The target was large ribosomal subunit protein bL21 from Lactobacillales.

Target sequence: MAAYAIIENGGKQYKVSAGDVIYVEKLDAAEGDKVVFDKVVFADGKVGAPYVEGVTVSGTVEKQGKEKKVVTFKYKPKKHSHAKQGHRQPYSKVVIDSIA

Starting nanobody, numbered sequentially along its chain: EVQLVESGGGLVQAGDSLRLSCTASGRTSSIYYVAWFRQAPGKEREFVSVIRLRSGRTDYADSVRGRFSISADSAKNTVYLQMNSLKPEDTAVYYCAVSTAGYMVSFTRLSSYDHWGQGTQVTVSS

Predicted starting complex, target first:
């Protein structure tokens, strides 16, 4: 069982471990559904070509939301900025259950 | 536990049609994807077709698109694979596979499926 994986979904990559929560573009799923992310680009020290064989990431859809508010701010300092950018968009809140 | 039984395999001639059935039993209420895979002697098991039971959406491997058709009869817990215009290269053991995932990002990979049948042999002679 890998300690973490990097998965691809909706053109974005996510580094995940069991127990993590990720927010992805809304999946065609219901709250409580098991979801399988089998586009695994890295796991267990292996780089996928394009995907690592025999490894999948399972999660549970905890919430189907419409608006994921992201605070946009402007100021000059660049030293420790972490800016959240985006618009209110449909999303799925997914709890990662396992990497297998 | 889910159990899958494939049936409908046999020996046919090139150009013939054949319909495979996959019947599920046990805890079937959480099955959302049903797929067919096949394995020719000495080859890797490869994706053939999938149906998403919630929506009825289907997909096919390029090698069978236009010749094979997947469908479901939910009242019978059965999924069918209609195979038309069969070719010798379709010769393989055909496996039914299911997933309890409500959503799969990719459905062609073996590791995405939770339960597998024992397979049914299809042999297409020239």
């Amino acid at each position: 069982m890998a300690a973490y994986a990097i998965i691809e979904n909706g053109g974005k990559q996510y580094k995940v471990s069991a127990g993590d929560v990720i927010y992805v573009e809304k999946l065609d799923a219901a709250e409580g559904d098991k979801v399988v992310f089998d586009k695994v680009v890295f796991a267990d020290g292996k780089v996928g070509a394009p995907y690592v064989e025999g490894v999948t990431v399972s999660g549970t859809v905890e919430k189907q939301g419409k608006e994921k508010k992201v605070v946009t701010f402007k100021y000059k300092p660049k030293k420790h900025s972490h800016a959240k950018q985006g618009h209110r968009q449909p999303y799925s809140k997914v709890v990662i259950d396992s990497i297998a | 536990e889910v159990q899958l039984v494939e049936s409908g395999g046999g020996l046919v001639q090139a150009g013939d049609s054949l319909r495979l059935s996959c019947t599920a039993s046990g805890r079937t209420s959480s099955i959302y994807y049903v797929a067919w895979f096949r394995q020719a002697p000495g080859k890797e098991r490869e994706f053939v077709s999938v149906i998403r039971l919630r929506s009825g959406r289907t997909d096919y491997a390029d090698s069978v698109r236009g010749r094979f058709s997947i469908s479901a009869d939910s009242a019978k817990n059965t999924v069918y694979l209609q195979m038309n215009s069969l070719k010798p290269e379709d010769t393989a053991v055909y496996y039914c596979a299911v997933s309890t995932a409500g959503y799969m990002v990719s459905f062609t990979r073996l590791s995405s499926y939770d339960h597998w049948g024992q397979g049914t042999q299809v042999t297409v002679s020239s």

All structures were computed rather than measured, so every effect on binding should be read as a prediction.

## Mutant 1: G102R, D114T

Binder residues Gly102 and Asp114 lay in the third complementarity-determining region (CDR3). Neither had assignable contacts, because the starting design could not be placed reliably on the target. In a word, the prediction for G102R with D114T was worse. The mutant also lacked a dependable pose, leaving the roles of added bulk and altered charge unclear.

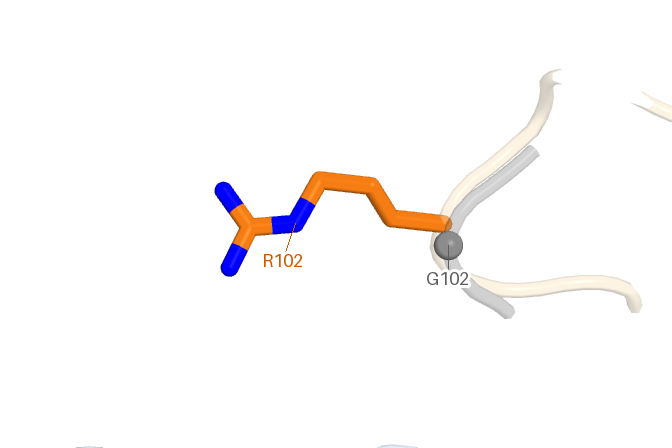
G102R is shown with no target residue near enough to draw; close-ups color the old side chain gray, the new one orange and target residues blue. Throughout, dashed lines are the polar contacts of just the one model drawn; the text follows the consensus of the predictions, so the two can differ.

## Mutant 2: Y103G, V105D, F107L

These mutations removed the aromatic rings of Tyr103 and Phe107 from CDR3 and put a charge in place of Val105. The binder bearing them was predicted to hold the target less well than the starting design. No trustworthy contacts emerged to explain why.

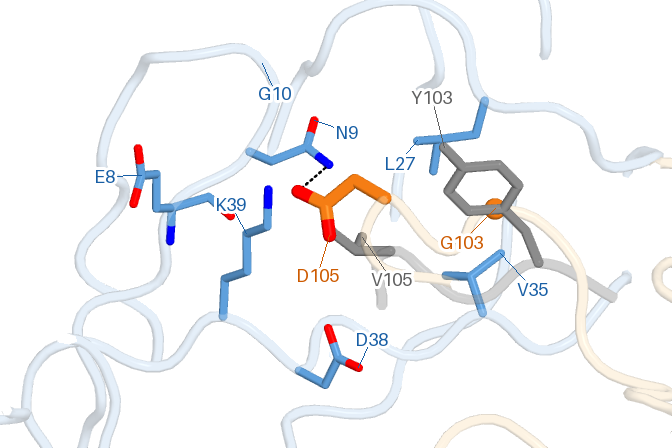
V105D and Y103G are shown with target residues including Leu27, Val35, Asp38 and Lys39.

## Mutant 3: Y103Q

Binder Tyr103, its partners still unknown, was changed alone to glutamine. Y103Q made predicted binding weaker. The complex remained uncertain, but the result suggested that a flexible amide was a poor substitute for the ring.

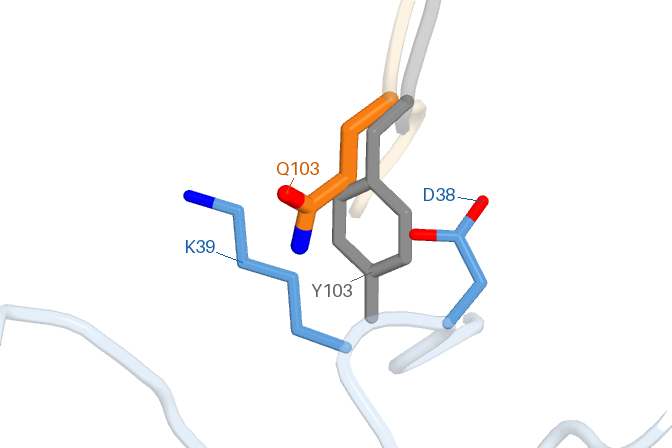
Y103Q is shown with target Asp38 and Lys39.

## Mutant 4: Y103R

The same tyrosine was next replaced by a long, positively charged arginine. Within the binding loop, Y103R was computed to disfavor binding. Although no reliable pose resulted, both single mutations were consistent with a preference for an aromatic side chain here.

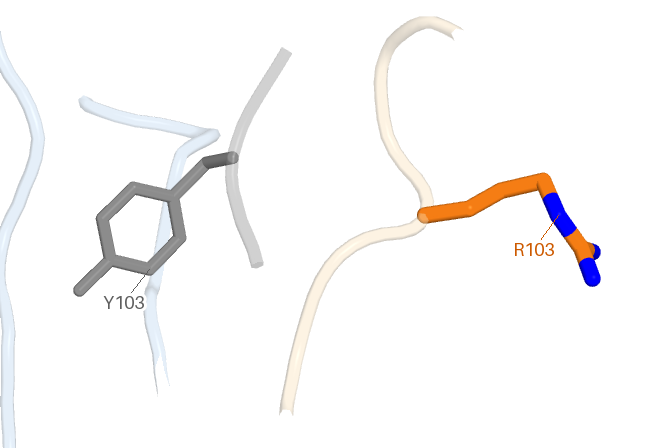
Y103R is shown with no target residue close enough to draw.

## Mutant 5: Y103E, V105Y, S106P

In CDR3, Tyr103 became acidic, Val105 became aromatic and Ser106 gave way to a rigid proline. The modeled interaction with the target suffered. Without a settled structure, the loss could not be traced to any one change.

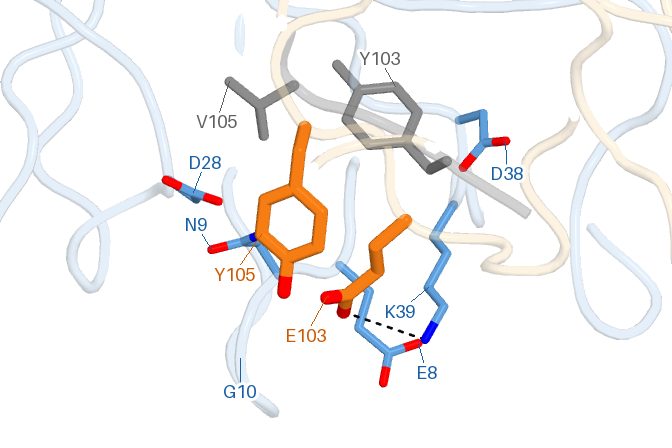
Y103E and V105Y are shown with target residues including Asn9, Asp28, Asp38 and Lys39.

## Mutant 6: V105K

V105K exchanged the binder's compact, nonpolar Val105 for a long, charged lysine. The predicted effect was, in short, unfavorable. The contacts remained unresolved, although a need for a nonpolar side chain would fit this result.

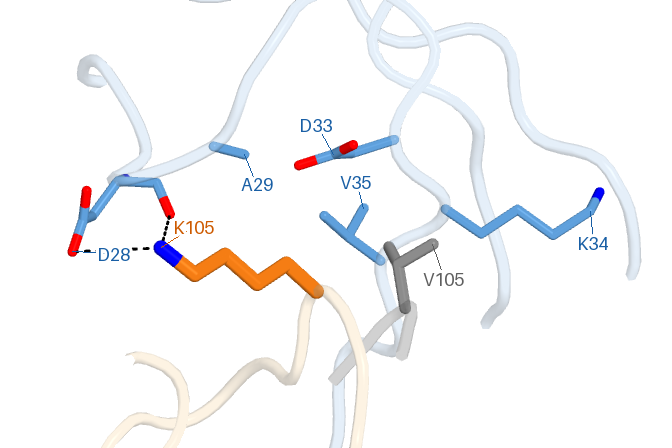
V105K is shown with target Asp28, Ala29, Asp33, Lys34 and Val35.

## Mutant 7: V105M

V105M kept the same position nonpolar but made it longer and unbranched. This binder was expected to stick less well than the starting design. Its placement was also uncertain, but the two results suggested that valine's shape mattered as well as its hydrophobicity.

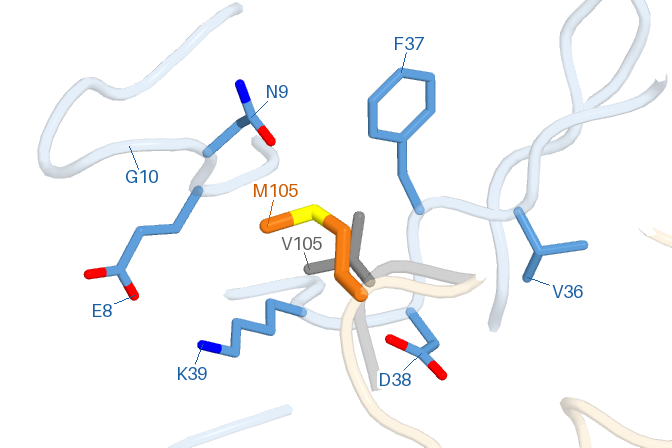
V105M is shown with target residues including Val36, Phe37 and Lys39.

## Mutant 8: T100A, R109D

Elsewhere in CDR3, T100A removed a hydroxyl group and R109D reversed a charge. Together they weakened predicted binding, with no dependable contacts to supply a reason. The starting nanobody remained the best design so far.

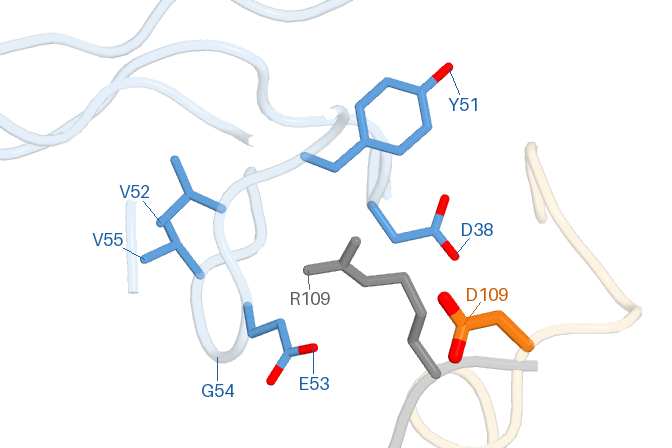
R109D is shown with target residues including Asp38, Tyr51 and Glu53.

## Mutant 9: S111N, S112P

Neighboring CDR3 serines, neither with known partners, became asparagine and proline. These mutations favored binding in the model and were carried forward.

The binder now adopted a well-defined pose, with Asn111 against target Gly54 and Thr56, and Pro112 against target Val36 and Asp38. Proline restricts the backbone and offers a nonpolar ring, so it may have steadied the loop, though this mutant did not separate the two changes.

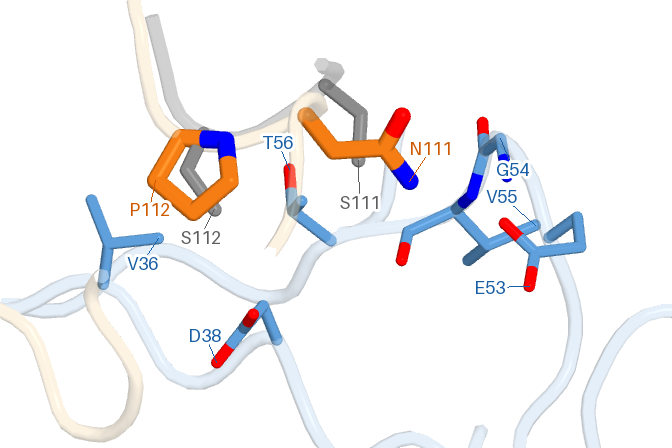
S111N and S112P are shown with target residues including Val36, Asp38, Gly54 and Thr56.

## Mutant 10: T100N, M104I, S106D

In the best design so far, CDR3 residue Thr100 grazed target Lys34, and Met104 grazed target Val36. Binder Ser106 made a backbone hydrogen bond to target Asp38 and rested against Lys39. With T100N, M104I and S106D, the predicted interaction benefited greatly, and all three were kept.

Asn100 now hydrogen-bonded to target Lys34, while Ile104 brushed Val36 and Asp38. Asp106 retained the serine's contacts despite bringing its negative charge near target Asp38. In addition, binder Arg57 gained a salt bridge to target Asp28, and binder Ala101 settled against target Lys34. The new polar contacts plausibly outweighed any repulsion, but no single mutation could be credited.

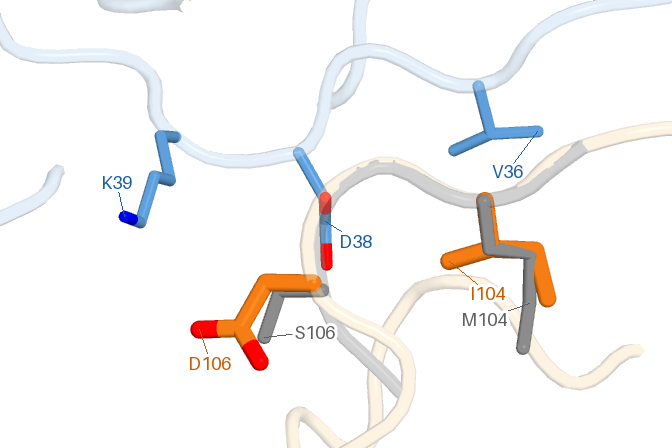
S106D and M104I are shown with target Val36, Asp38 and Lys39.

## Mutant 11: N111S

Binder Asn111, which lay against target Gly54 and Thr56, was returned to serine. The prediction for N111S was best summed up as neutral, and Asn111 was retained.

Serine made only glancing contact with target Asp38 and Thr56, and the charge of binder Asp106 no longer sat close to Asp38. Asparagine thus seemed dispensable in this background, hinting that Pro112 had mattered more in mutant 9.

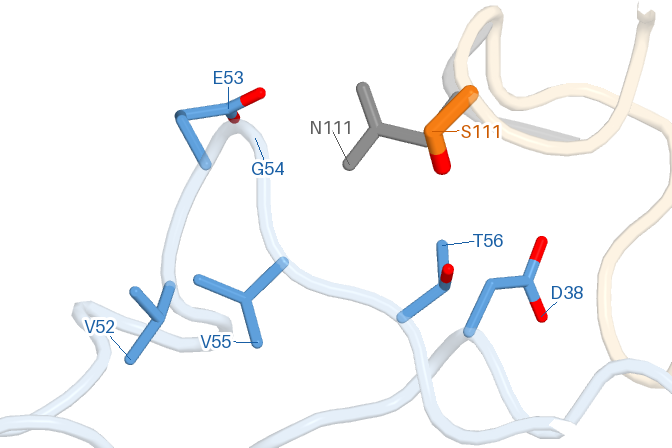
N111S is shown with target residues including Asp38, Gly54 and Thr56.

## Mutant 12: I104Y, D106S

Binder Ile104 lightly touched target Val36 and Asp38, while Asp106 contacted target Asp38 and Lys39. The binder carrying I104Y and D106S was predicted to bind far less well than the best design so far. It lost its defined pose. The bulky tyrosine may have crowded the interface, or the loop may have depended on aspartate.

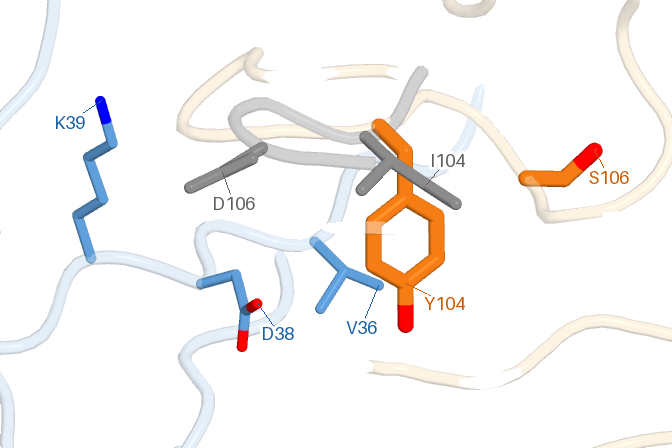
I104Y and D106S are shown with target Val36, Asp38 and Lys39.

## Mutant 13: A101K, Y103V, R109Y

Binder Ala101 leaned on target Lys34. Tyr103 packed against target Leu27, Asp28 and Val35, and its backbone hydrogen-bonded to those of Lys34 and Val36. Binder Arg109 lay against target Tyr51 and Asp38, forming a salt bridge with the latter and a hydrogen bond to its backbone.

A101K, Y103V and R109Y together made computed binding much weaker. No reliable pose survived. Repulsion from target Lys34, reduced packing and the missing arginine charge were all possible causes.

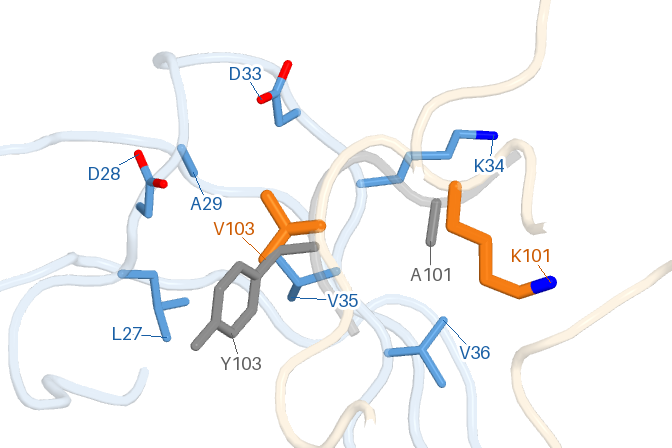
Y103V and A101K are shown with target residues including Leu27, Asp28, Lys34 and Val35.

## Mutant 14: D106S, F107K

Binder Asp106 contacted target Asp38 and Lys39, whereas Phe107 had no consistent partner on the target. Placing D106S and F107K in the loop strongly disfavored predicted binding.

Ser106 preserved the backbone hydrogen bond and packing, and Lys107 found no lasting partner, but binder Arg109 lost its salt bridge to target Asp38. Contacts at the mutated positions did not explain so large a loss. One of the replaced residues may have supported the loop's shape.

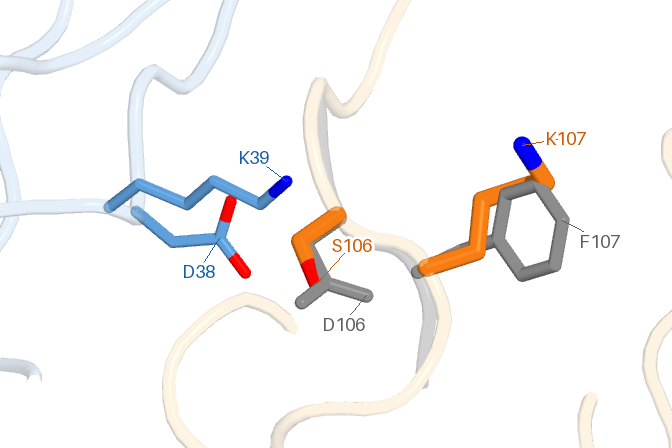
D106S and F107K are shown with target Asp38 and Lys39.

## Mutant 15: I104M, D106P, N111S

These mutations replaced binder Ile104 near target Val36, Asp106 beside target Asp38 and Lys39, and Asn111 against target Gly54 and Thr56. The modeled interaction suffered severely, and the binder could no longer be placed with confidence.

Since N111S alone had been roughly neutral, suspicion fell on the other changes. Proline lacks an amide hydrogen and constrains the chain, so it could have disrupted the backbone bond to target Asp38.

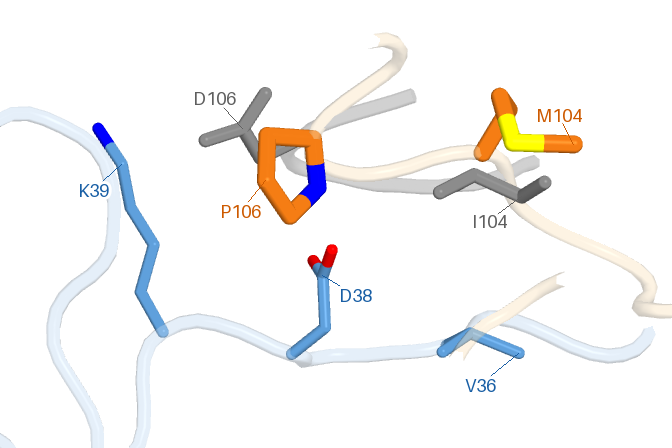
D106P and I104M are shown with target Val36, Asp38 and Lys39.

## Mutant 16: G102Y, V105F

Binder Gly102 and Val105 formed backbone-to-backbone hydrogen bonds with target Lys34 and Val36, respectively, and Val105 also nestled against target Phe37 and Lys39. Put briefly, the prediction for G102Y with V105F was far worse. The pose became uncertain, perhaps because large rings could not fit where the backbones approached so closely.

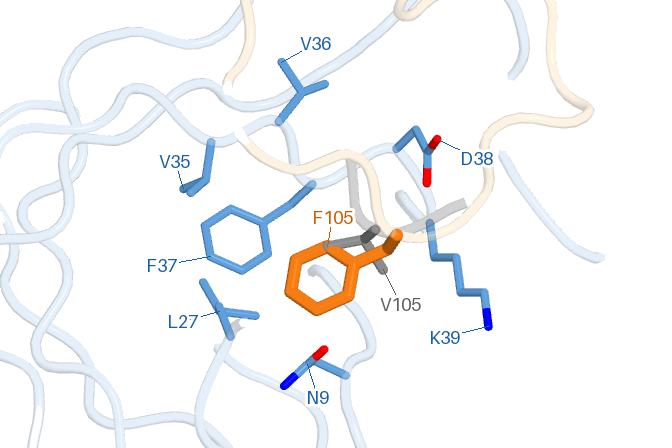
V105F is shown with target residues including Val36, Phe37 and Lys39.

## Mutant 17: Y103Q

Y103Q was tried again, now in a binder whose Tyr103 lay against target Leu27, Asp28 and Val35 and paired with the neighboring target backbone. The mutant was expected to hold the target far more weakly than the best design so far. It had no dependable pose. Glutamine can make the same backbone bonds, so the loss probably reflected the missing aromatic packing.

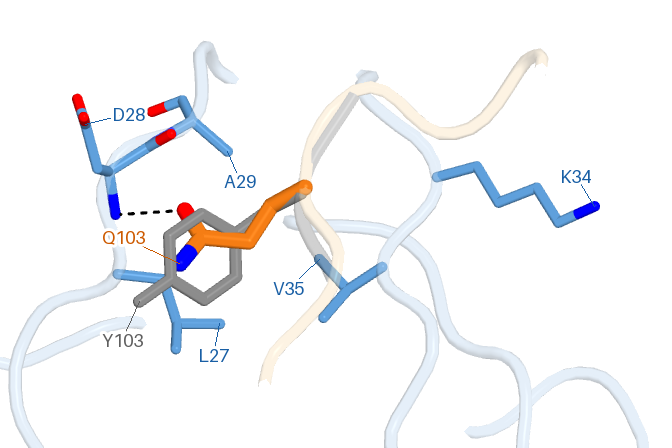
Y103Q is shown with target Leu27, Asp28, Ala29, Lys34 and Val35.

## Mutant 18: R57K

Arg57, in the binder's CDR2, formed a salt bridge with target Asp28. R57K made predicted binding stronger and was kept.

Lys57 maintained the salt bridge, while binder Ala101 ceased to pack against target Lys34. These contacts did not account for the gain, although the smaller charged group may have fitted more comfortably.

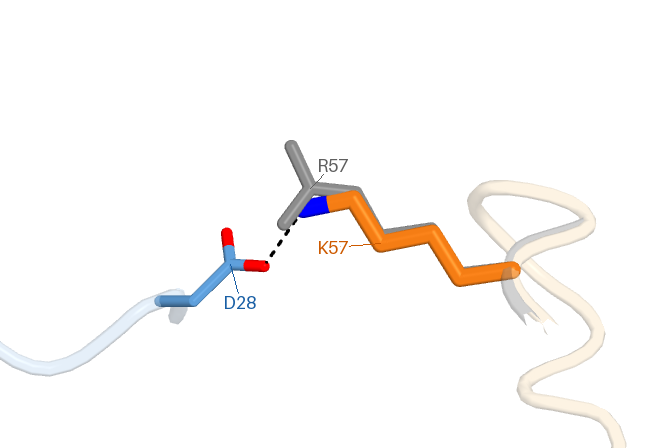
R57K is shown with target Asp28.

## The resulting design

The best design overall carried R57K, T100N, M104I, S106D, S111N and S112P. It had a confidently modeled interface and was predicted to bind far better than the starting nanobody.

Final sequence: EVQLVESGGGLVQAGDSLRLSCTASGRTSSIYYVAWFRQAPGKEREFVSVIRLRSGKTDYADSVRGRFSISADSAKNTVYLQMNSLKPEDTAVYYCAVSNAGYIVDFTRLNPYDHWGQGTQVTVSS

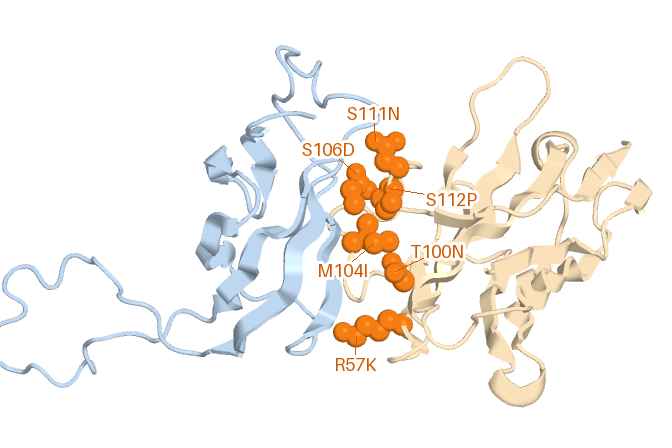
The final complex is shown with the target pale blue, the binder pale orange and side chains that differ from the start as orange spheres.

## What the target favored

The predictions favored a CDR3 that ran along the target strand from Lys34 to Phe37, pairing with it through the backbones of binder Gly102, Tyr103 and Val105. The clearest side-chain preferences were an aromatic ring at 103, against target Leu27 and Val35, and a compact, branched nonpolar residue at 105, against target Phe37 and Lys39.

Around this core, binder Asn100 offered an amide to target Lys34, Asp106 lay against target Lys39, and Pro112 covered target Val36 and Asp38. Each arrived with other mutations, so its individual value remained uncertain. Binder position 111 accepted either asparagine or serine.

Positive side chains suited the target's acidic loops. In the final model, binder Arg52 and Lys57 paired with target Asp28, and binder Arg54 with target Asp33. Binder Arg109 rested on target Tyr51 and now bridged to Glu53 in place of Asp38.

The predictions argued against removing the ring at binder position 103 or placing long or charged residues at 105. On the less direct evidence of combined mutations, they also discouraged adding bulk at 101 or 102 and replacing Ile104, Asp106, Phe107 or Arg109.